# Side-chain changes in a minibinder against a gamma-glutamylcyclotransferase family protein

The surface covered by this 82-residue minibinder is a patchwork of helices and loops on a gamma-glutamylcyclotransferase family protein from Arcobacteraceae, with nonpolar side chains lying among charged and hydrogen-bonding groups. All structures and effects on binding described here are computed estimates, presumably reasonable but never measured.

Target sequence: MNDTNMLVFVYGTLMSGFRNNYLLDNSKFIGAAETVDKFGLYKVKHGDFPFAIDSEKLTHLLGEVYKVDEYTMQMLDTLENYPELYIKKEIEVIVNNKRLKAIIYLKNENNYKDVIDYEQQIEFWD

Starting binder sequence: MSKKERIEEMREVVEELEKETDNPVVLEMLEDLKIILDEDVEPRKEFEAKFRLQQIIESSDDEEVKEVGAFAKIVFADMIGS

The two are predicted to dock like this:
């Protein structure tokens, strides 16, 4: 197995200047990015982080793309409780006017949909 | 309900569970939950506590561990995310 590097699009607390960005300290920042497709984006009711919903097509997500290795992806999977709370999906994003494919973490709509409260639709995480 | 009030609710659950068990693995889980439920917890300590909890949850068939694990996942969903 020879290729362990992947592009990840982040749109919340993993972005530069936010609480969990330290998990990306050894990753390459590719650039600020926007998703080609639209998603629902919500703030968690009691937490200081967002989540995105694939089945809702409300806003393009604004965020950042990083190139991460397998070890970093495992830490991100731990942070997100993948695959139980969040799932991963390959999507298209625009970085420096170019389309790239990147992995996004999205709420797993098949698990915990009646348990986790979220508060309010938002257009970006600030 | 504020984040602080939600944290206090979950801390009360942890305290009640602590009174109801003598299972040393469950007591370890509850200590990690207390770390996560500290309003001022540093991100790295929070992550490490979550990691330890996940290792316990994944490695055990104990019914009490499963029950506390289900509660832990609710704590994760409310308090830890990207």
């Amino acid at each position: 197995m020879n290729d362990t590097n992947m592009l990840v699009f982040v749109y919340g607390t993993l972005m530069s200047g936010f609480r969990n960005n330290y998990l990306l300290d050894n990753s390459k920042f590719i650039g600020a990015a926007e998703t080609v497709d639209k998603f629902g984006l919500y703030k968690v009711k009691h937490g200081d982080f967002p989540f995105a919903i694939d089945s809702e097509k409300l806003t393009h997500l604004l965020g950042e793309v990083y190139k991460v290795d397998e070890y970093t992806m495992q830490m991100l999977d731990t942070l997100e409780n993948y695959p139980e709370l969040y799932i991963k999906k390959e999507i298209e994003v625009i970085v420096n006017n170019k389309r790239l494919k990147a992995i996004i973490y999205l709420k797993n709509e098949n698990n915990y949909k009646d348990v986790i409260d979220y508060e309010q639709q938002i257009e970006f995480w600030d | 309900m504020s984040k602080k009030e939600r944290i206090e609710e979950m801390r009360e659950v942890v305290e009640e569970l602590e009174k109801e068990t003598d299972n040393p693995v469950v007591l370890e889980m509850l200590e990690d939950l207390k770390i996560i439920l500290d309003e001022d917890v540093e991100p790295r300590k929070e992550f490490e506590a979550k990691f330890r909890l996940q290792q316990i949850i994944e490695s055990s068939d104990d019914e009490e561990v499963k029950e506390v694990g289900a509660f832990a996942k609710i704590v994760f969903a409310d308090m830890i995310g990207s």

At the outset, the binder's third helix lies against target Arg19, Tyr22, Leu23, Met75, Thr78 and Leu79. Its N-terminal end meets target His46 and Asp48, its fourth helix reaches target Glu84, Leu85, Val115 and Ile116, and its C-terminal tail sits by target Thr13 and Glu80. Each variant is made from, and compared with, the baseline, meaning the best design so far. Changes always refer to the binder.

1. Following F47V, the complex is predicted to be far less stable. Binder Phe47, in the third helix, rests on a largely nonpolar patch formed by target Leu23, Met75, Thr78 and Leu79. With valine, the binder cannot be placed reliably, so the new contacts are unknown; the short, branched side chain probably cannot span the patch.

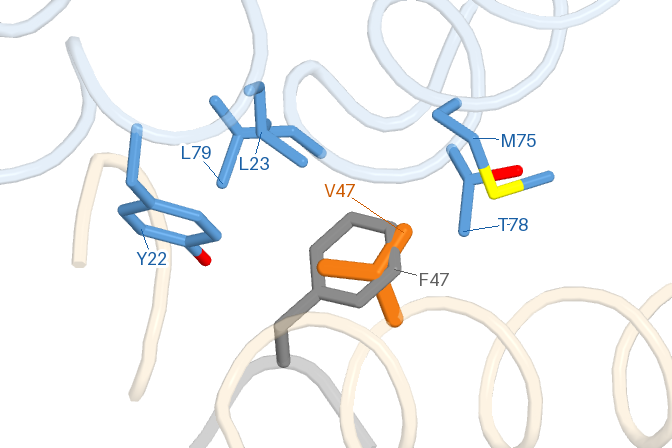
F47V is shown with the old side chain in gray, the new one in orange, and target Tyr22, Leu23, Met75, Thr78 and Leu79 in blue. Here and below, any dashes link polar atoms that lie close in one sampled model; the description keeps to bonds found in a majority of the models.

2. The predicted affinity of K3H+D78E is improved. In the first helix, binder His3 gives up lysine's salt bridge to target Asp48 but hydrogen-bonds to the backbone of target His46. In the fourth, binder Glu78 makes a main-chain hydrogen bond with target Gly47, which aspartate only grazed. Either change may secure this target loop, and both enter the baseline.

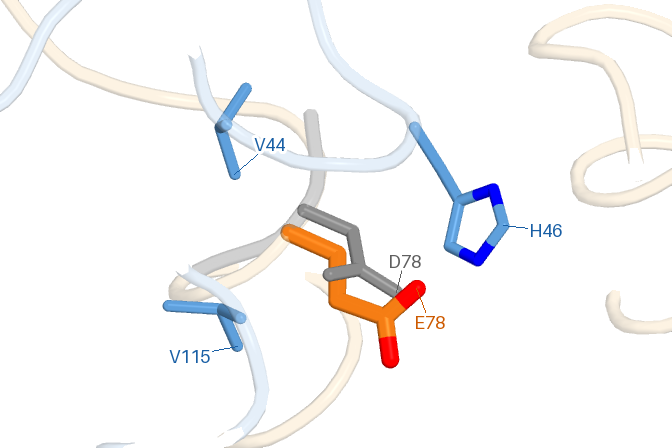
D78E is shown near target Val44, His46 and Val115.

3. For A77S+I80P+S82L, modelled binding deteriorates sharply. The binder's terminal Ser82 hydrogen-bonds with target Thr13, Glu80 and Tyr86, whereas leucine meets target Arg19 and Leu79 in a shifted pose. Binder Ser77 loosens the contact with target Tyr112, and Pro80 stays peripheral. Loss of the tail's polar network is a plausible cause, though the changes cannot be separated.

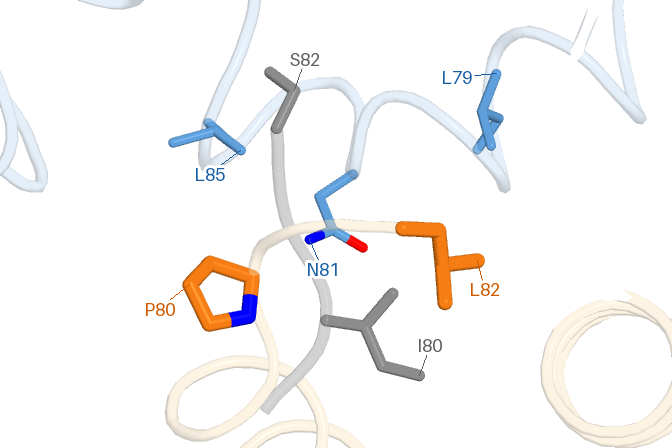
S82L and I80P are shown with target Leu79, Asn81 and Leu85, the old binder superimposed on the new pose.

4. Carrying F47M, the modelled complex appears much less stable than the baseline. Binder Met47 still reaches target Thr78 and Leu79 but no longer Leu23 or Met75. Hydrophobicity alone seems insufficient, since a flexible chain covers less of this patch than a broad, rigid ring.

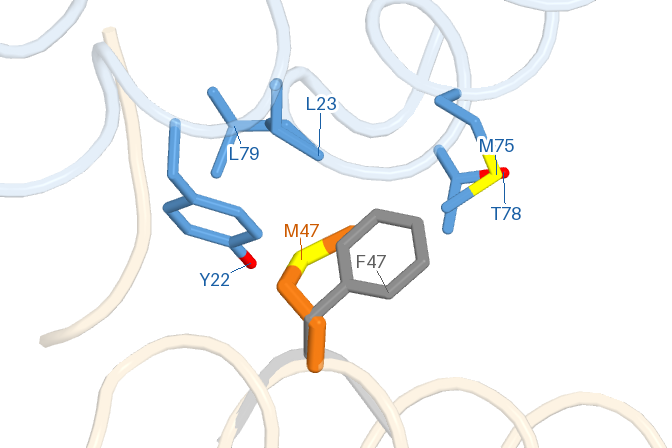
F47M is shown against target Tyr22, Leu23, Met75, Thr78 and Leu79.

5. Predicted affinity for H3R+F47L+M79A goes down. Binder Leu47 keeps target Leu23, Thr78 and Leu79 but misses Met75. Binder Arg3 lies against target His46 and Asp48 without histidine's hydrogen bond, while binder position 79 remains marginal. Incomplete coverage of the nonpolar patch would fit the earlier results, although the other changes may contribute.

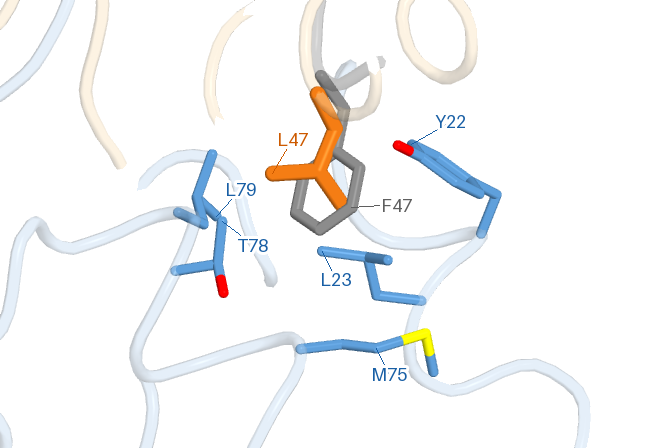
F47L is shown against target Tyr22, Leu23, Met75, Thr78 and Leu79.

6. In the R6M+P43K variant, recognition of the target is predicted to be far poorer. Binder Arg6 leans on target His46, while binder Pro43, early in the third helix, nestles against target Arg19 and Tyr22. Neither replacement holds a lasting contact, and the binder shifts toward target Tyr71 and Gln74. The original residues may help set its orientation.

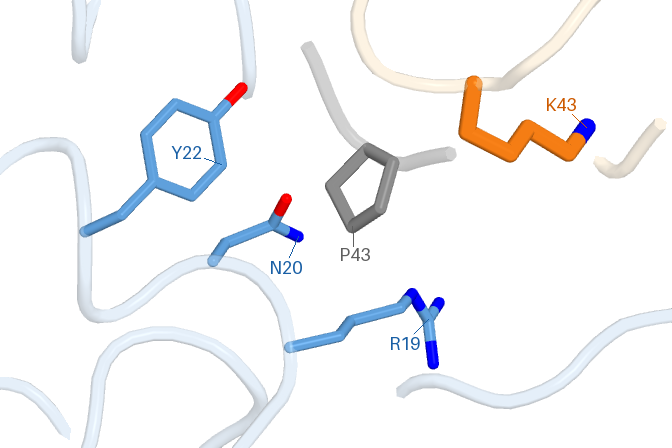
P43K is shown beside target Arg19, Asn20 and Tyr22.

7. Following F76I+S82T, the computed complex is much less stable. Binder position 76 only skims the target with either residue, but Thr82 loses all of serine's contacts and the pose moves. Threonine retains a hydroxyl, so its extra methyl may fit poorly near target Thr13 and Glu80; an effect of F76I on the fourth helix is also possible.

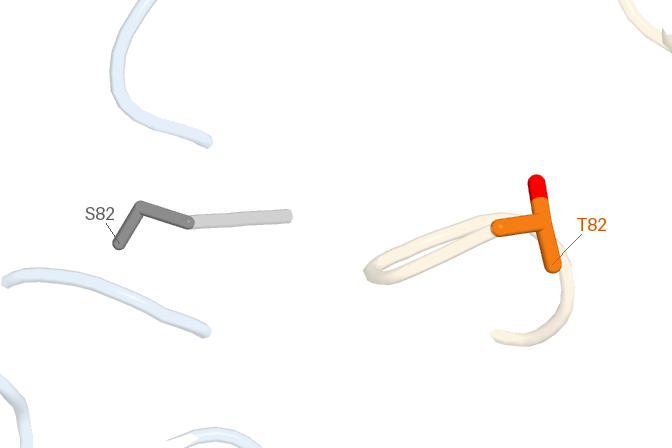
S82T is shown with the old binder superimposed on the new pose and no target residue near enough to draw.

8. The expected affinity of S2A+A77M+I80Y is severely compromised. Binder Met77 extends beyond alanine's contact with target Tyr112 to Asn81, Glu84 and Leu85, while binder Tyr80 stays at the margin. Binder Ala2 loses a faint contact with target His46, and binder Met1 loses its hydrogen bond there. These modest losses do not clearly explain so large a decline.

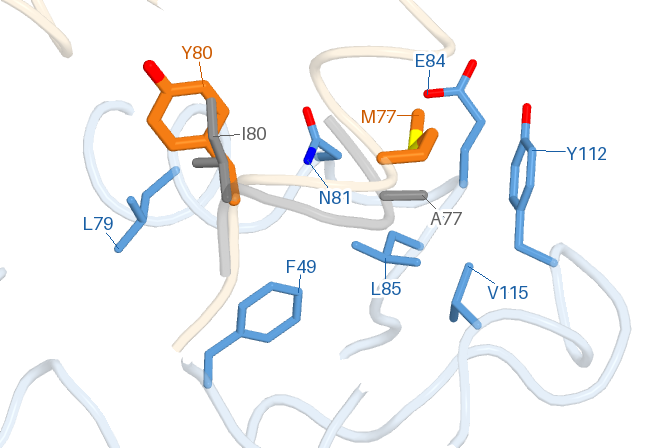
A77M and I80Y are shown among target Phe49, Leu79, Asn81, Glu84, Leu85, Tyr112 and Val115.

9. For K50N+A77L+I80Y, predicted binding holds roughly steady. Binder Asn50 hydrogen-bonds to target Asn81, where lysine bonded to the backbone of Thr78 and Leu79. Binder Leu77 adds packing against target Leu85, Lys107 and Ile116, and binder Tyr80 settles on target Leu79, but the tail loses target Leu14 and Tyr86. Gains and losses may cancel, and the baseline is kept.

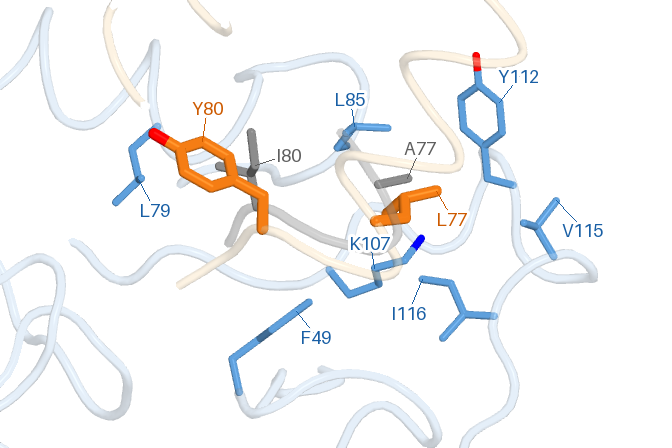
A77L and I80Y are shown among target Phe49, Leu79, Leu85, Lys107, Tyr112, Val115 and Ile116.

10. Carrying K73N, the modelled complex appears more stable than the baseline. Binder Lys73, in the fourth helix, forms a salt bridge with target Glu84, whereas asparagine merely brushes target Asn81 and Tyr112. The bridge from binder Arg44 to target Asp25 also disappears. The contacts do not explain the gain, though a short, neutral residue may be easier to accommodate. K73N joins the baseline.

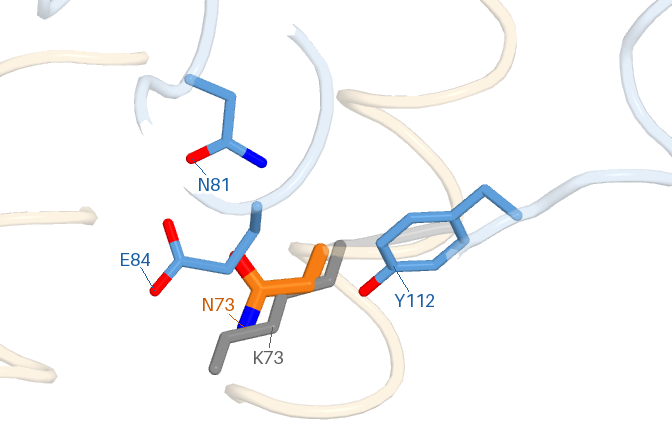
K73N is shown near target Asn81, Glu84 and Tyr112.

11. Predicted affinity for S82H falls steeply. Binder His82 keeps hydrogen bonds to target Thr13 and Glu80 and adds packing against target Phe49 and Tyr86, but loses the Leu14 contact and the hydrogen bond to Tyr86. Binder Glu78 also releases target Gly47. The larger ring may be accommodated only by displacing the nearby backbone.

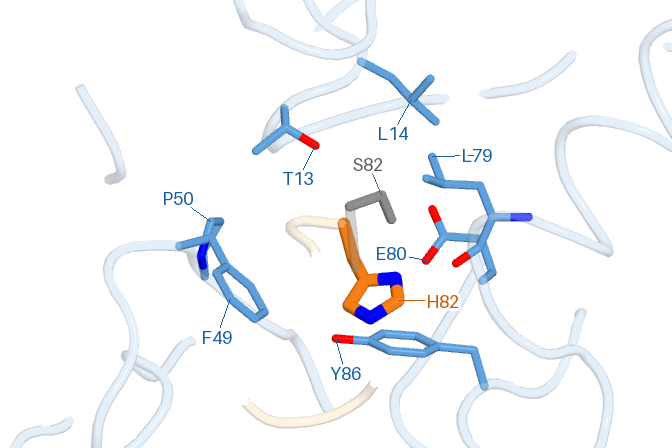
S82H is shown among target Thr13, Leu14, Phe49, Pro50, Leu79, Glu80 and Tyr86.

12. In the I80F variant, computed recognition of the target is much poorer. Both residues at this tail position make only glancing contact with target Phe49 and Leu79. The losses lie elsewhere, as binder Val41, Ala77 and Glu78 give up interactions with target Arg19, Tyr112 and Gly47, respectively. The ring may therefore act indirectly, by altering how the binder sits.

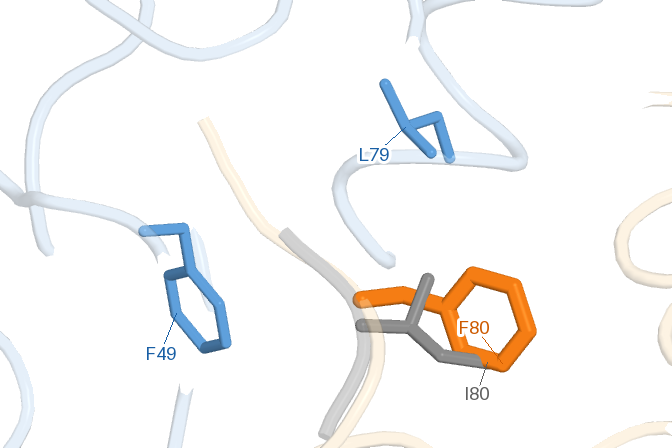
I80F is shown beside target Phe49 and Leu79.

13. Following E46Q, the complex is expected to be less stable. Binder Glu46, in the third helix, forms a salt bridge with target Arg19. Glutamine, similar in size but uncharged, finds no consistent partner, and the backbone of binder Val41 loses its bond to the same arginine. The negative charge probably helps hold that side chain in place.

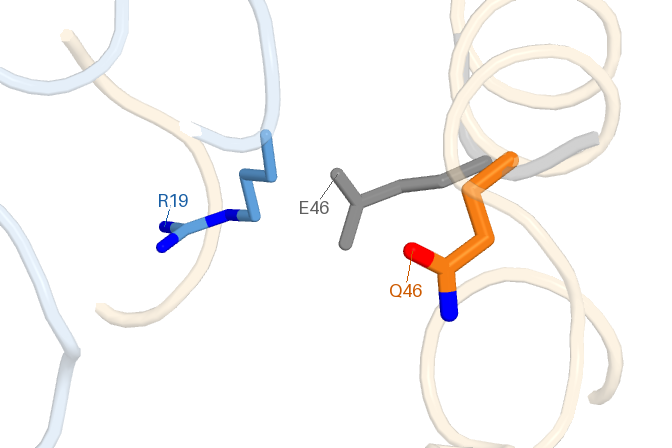
E46Q is shown with target Arg19.

14. The predicted affinity of R44I+G81N is badly compromised. In the baseline, binder Arg44 lies against target Tyr22, and the backbone of binder Gly81 hydrogen-bonds to target Thr13. The variant yields no trustworthy arrangement of the complex. The tail may need glycine's small size and flexibility, but neither change can be singled out.

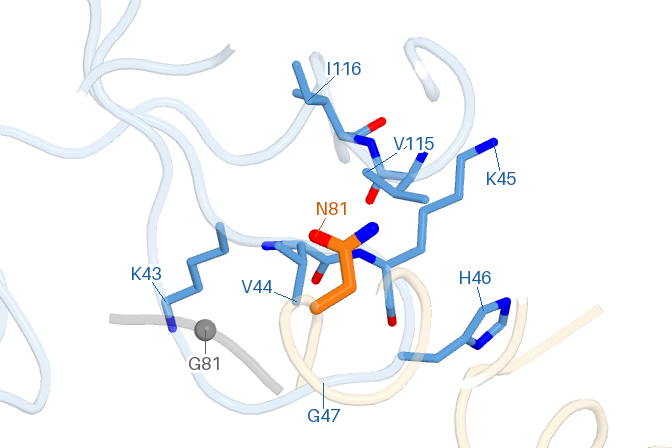
G81N is shown with target Lys43, Val44, Lys45, His46, Gly47, Val115 and Ile116, the variant superimposed on the earlier pose.

15. For I80Y alone, modelled binding deteriorates. Like isoleucine, binder Tyr80 hardly engages the target. Binder Met1 leaves target His46 and binder Lys50 loses its bond to target Thr78, although binder Glu78 and Gln54 pick up those respective partners. As with phenylalanine, the cost seems indirect; the other changes or the earlier baseline may have masked it in variant 9.

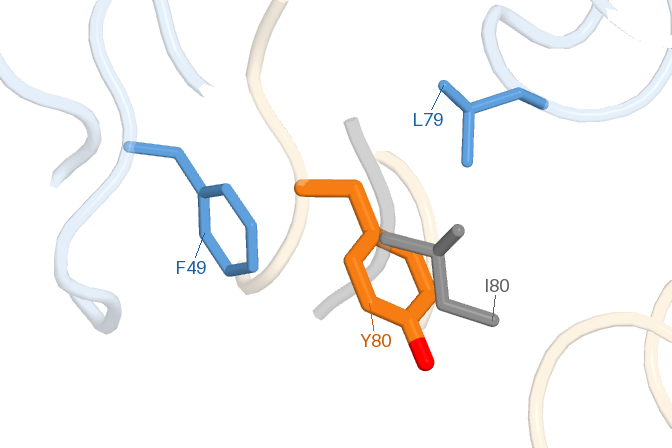
I80Y is shown beside target Phe49 and Leu79.

16. Carrying H3A+E78N+G81M, the computed complex appears far less stable than the baseline. Each change removes a hydrogen bond: binder position 3 to target His46, position 78 to target Gly47, and position 81 to target Thr13. Binder Ser82 also loses target Leu14 and Tyr86. Loosening both ends of the binder together probably accounts for the decline.

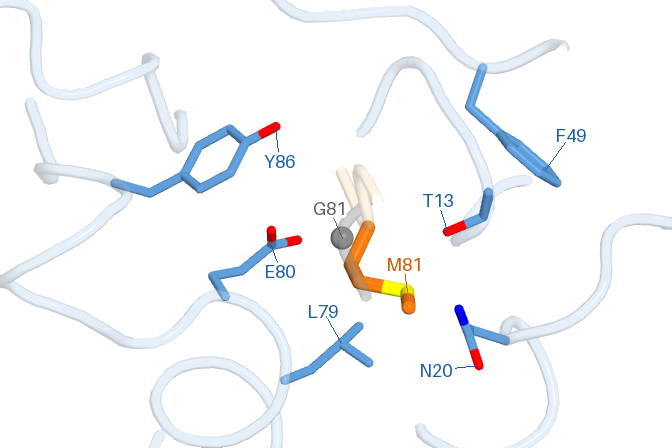
G81M is shown among target Thr13, Asn20, Phe49, Leu79, Glu80 and Tyr86.

17. Predicted affinity for H3K+R44E+F51Y goes up. Binder Lys3 trades histidine's hydrogen bond for the original salt bridge to target Asp48. In the third helix, binder Glu44 preserves the contact with target Tyr22, and binder Tyr51 presses against target Thr78, which phenylalanine scarcely reached in the baseline. Charge pairing and closer packing may both help. All three changes enter the baseline.

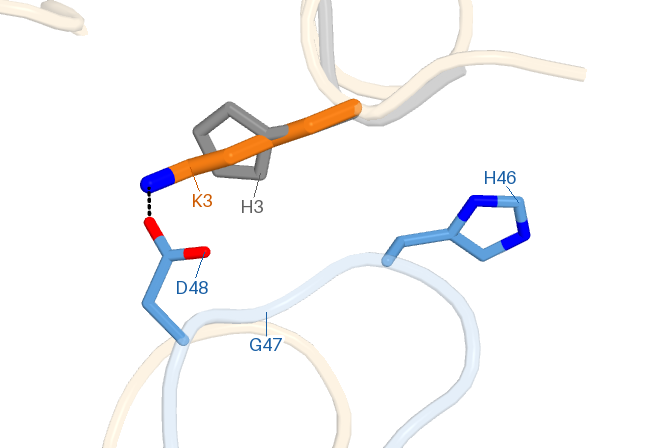
H3K is shown beside target His46, Gly47 and Asp48.

18. In the F47Y+E78K variant, recognition of the target is predicted to be poorer. Binder Tyr47 covers the same target residues as phenylalanine, but binder Lys78 loses the main-chain bond to target Gly47, and binder Lys3 slips off target His46. The cause could be a hydroxyl in a nonpolar patch, the reversed charge at position 78, or both.

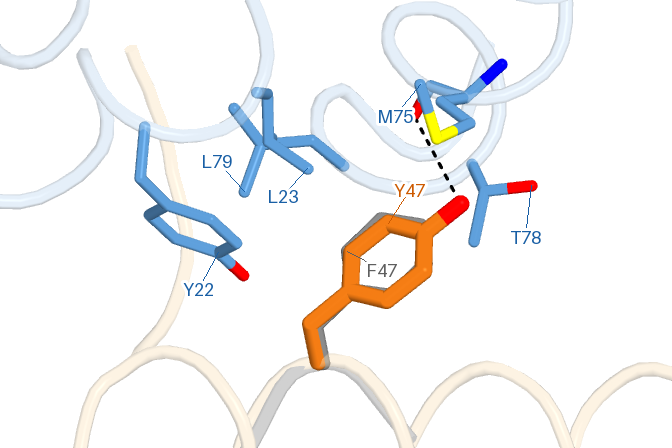
F47Y is shown against target Tyr22, Leu23, Met75, Thr78 and Leu79.

The best design is variant 17, which differs from the start by R44E+F51Y+K73N+D78E, position 3 having returned to lysine. It is predicted to bind far better than the starting design, through a confidently modelled interface in which binder Gln54 and Asn73 both hydrogen-bond to target Asn81.

Final binder sequence: MSKKERIEEMREVVEELEKETDNPVVLEMLEDLKIILDEDVEPEKEFEAKYRLQQIIESSDDEEVKEVGAFANIVFAEMIGS

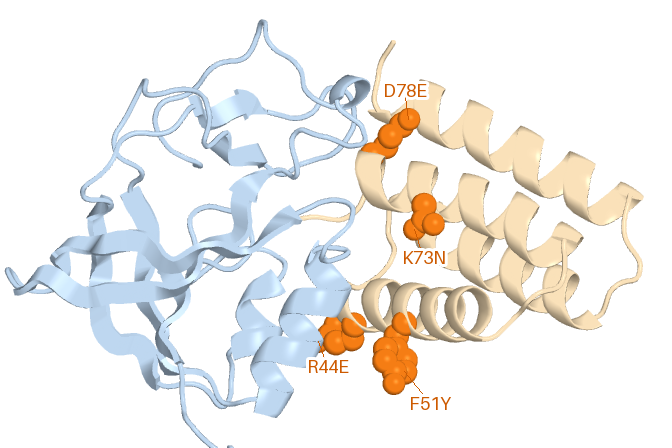
The whole final complex is shown with the target in pale blue, the binder in pale orange, and side chains that differ from the start as orange spheres.

Against this target, the predictions favor phenylalanine at binder position 47, spanning target Leu23, Met75, Thr78 and Leu79, and a negative charge at position 46 to pair with target Arg19. They also favor a compact Gly81–Ser82 binder tail that hydrogen-bonds around target Thr13 and Glu80, preceded by isoleucine, and neutral asparagine over lysine at position 73. Evidence from combined changes, which is less decisive, supports binder Pro43 against target Tyr22, binder Tyr51 against target Thr78, and binder Lys3, Arg6 and Glu78 along the target's His46–Asp48 loop.

The predictions disfavor nonaromatic replacements at binder position 47, removal of the charge at 46, aromatic rings at 80 and larger residues at 81 or 82. Extra local packing is a poor guide on this surface, because bulkier side chains in and near the tail repeatedly coincide with lost backbone hydrogen bonds elsewhere.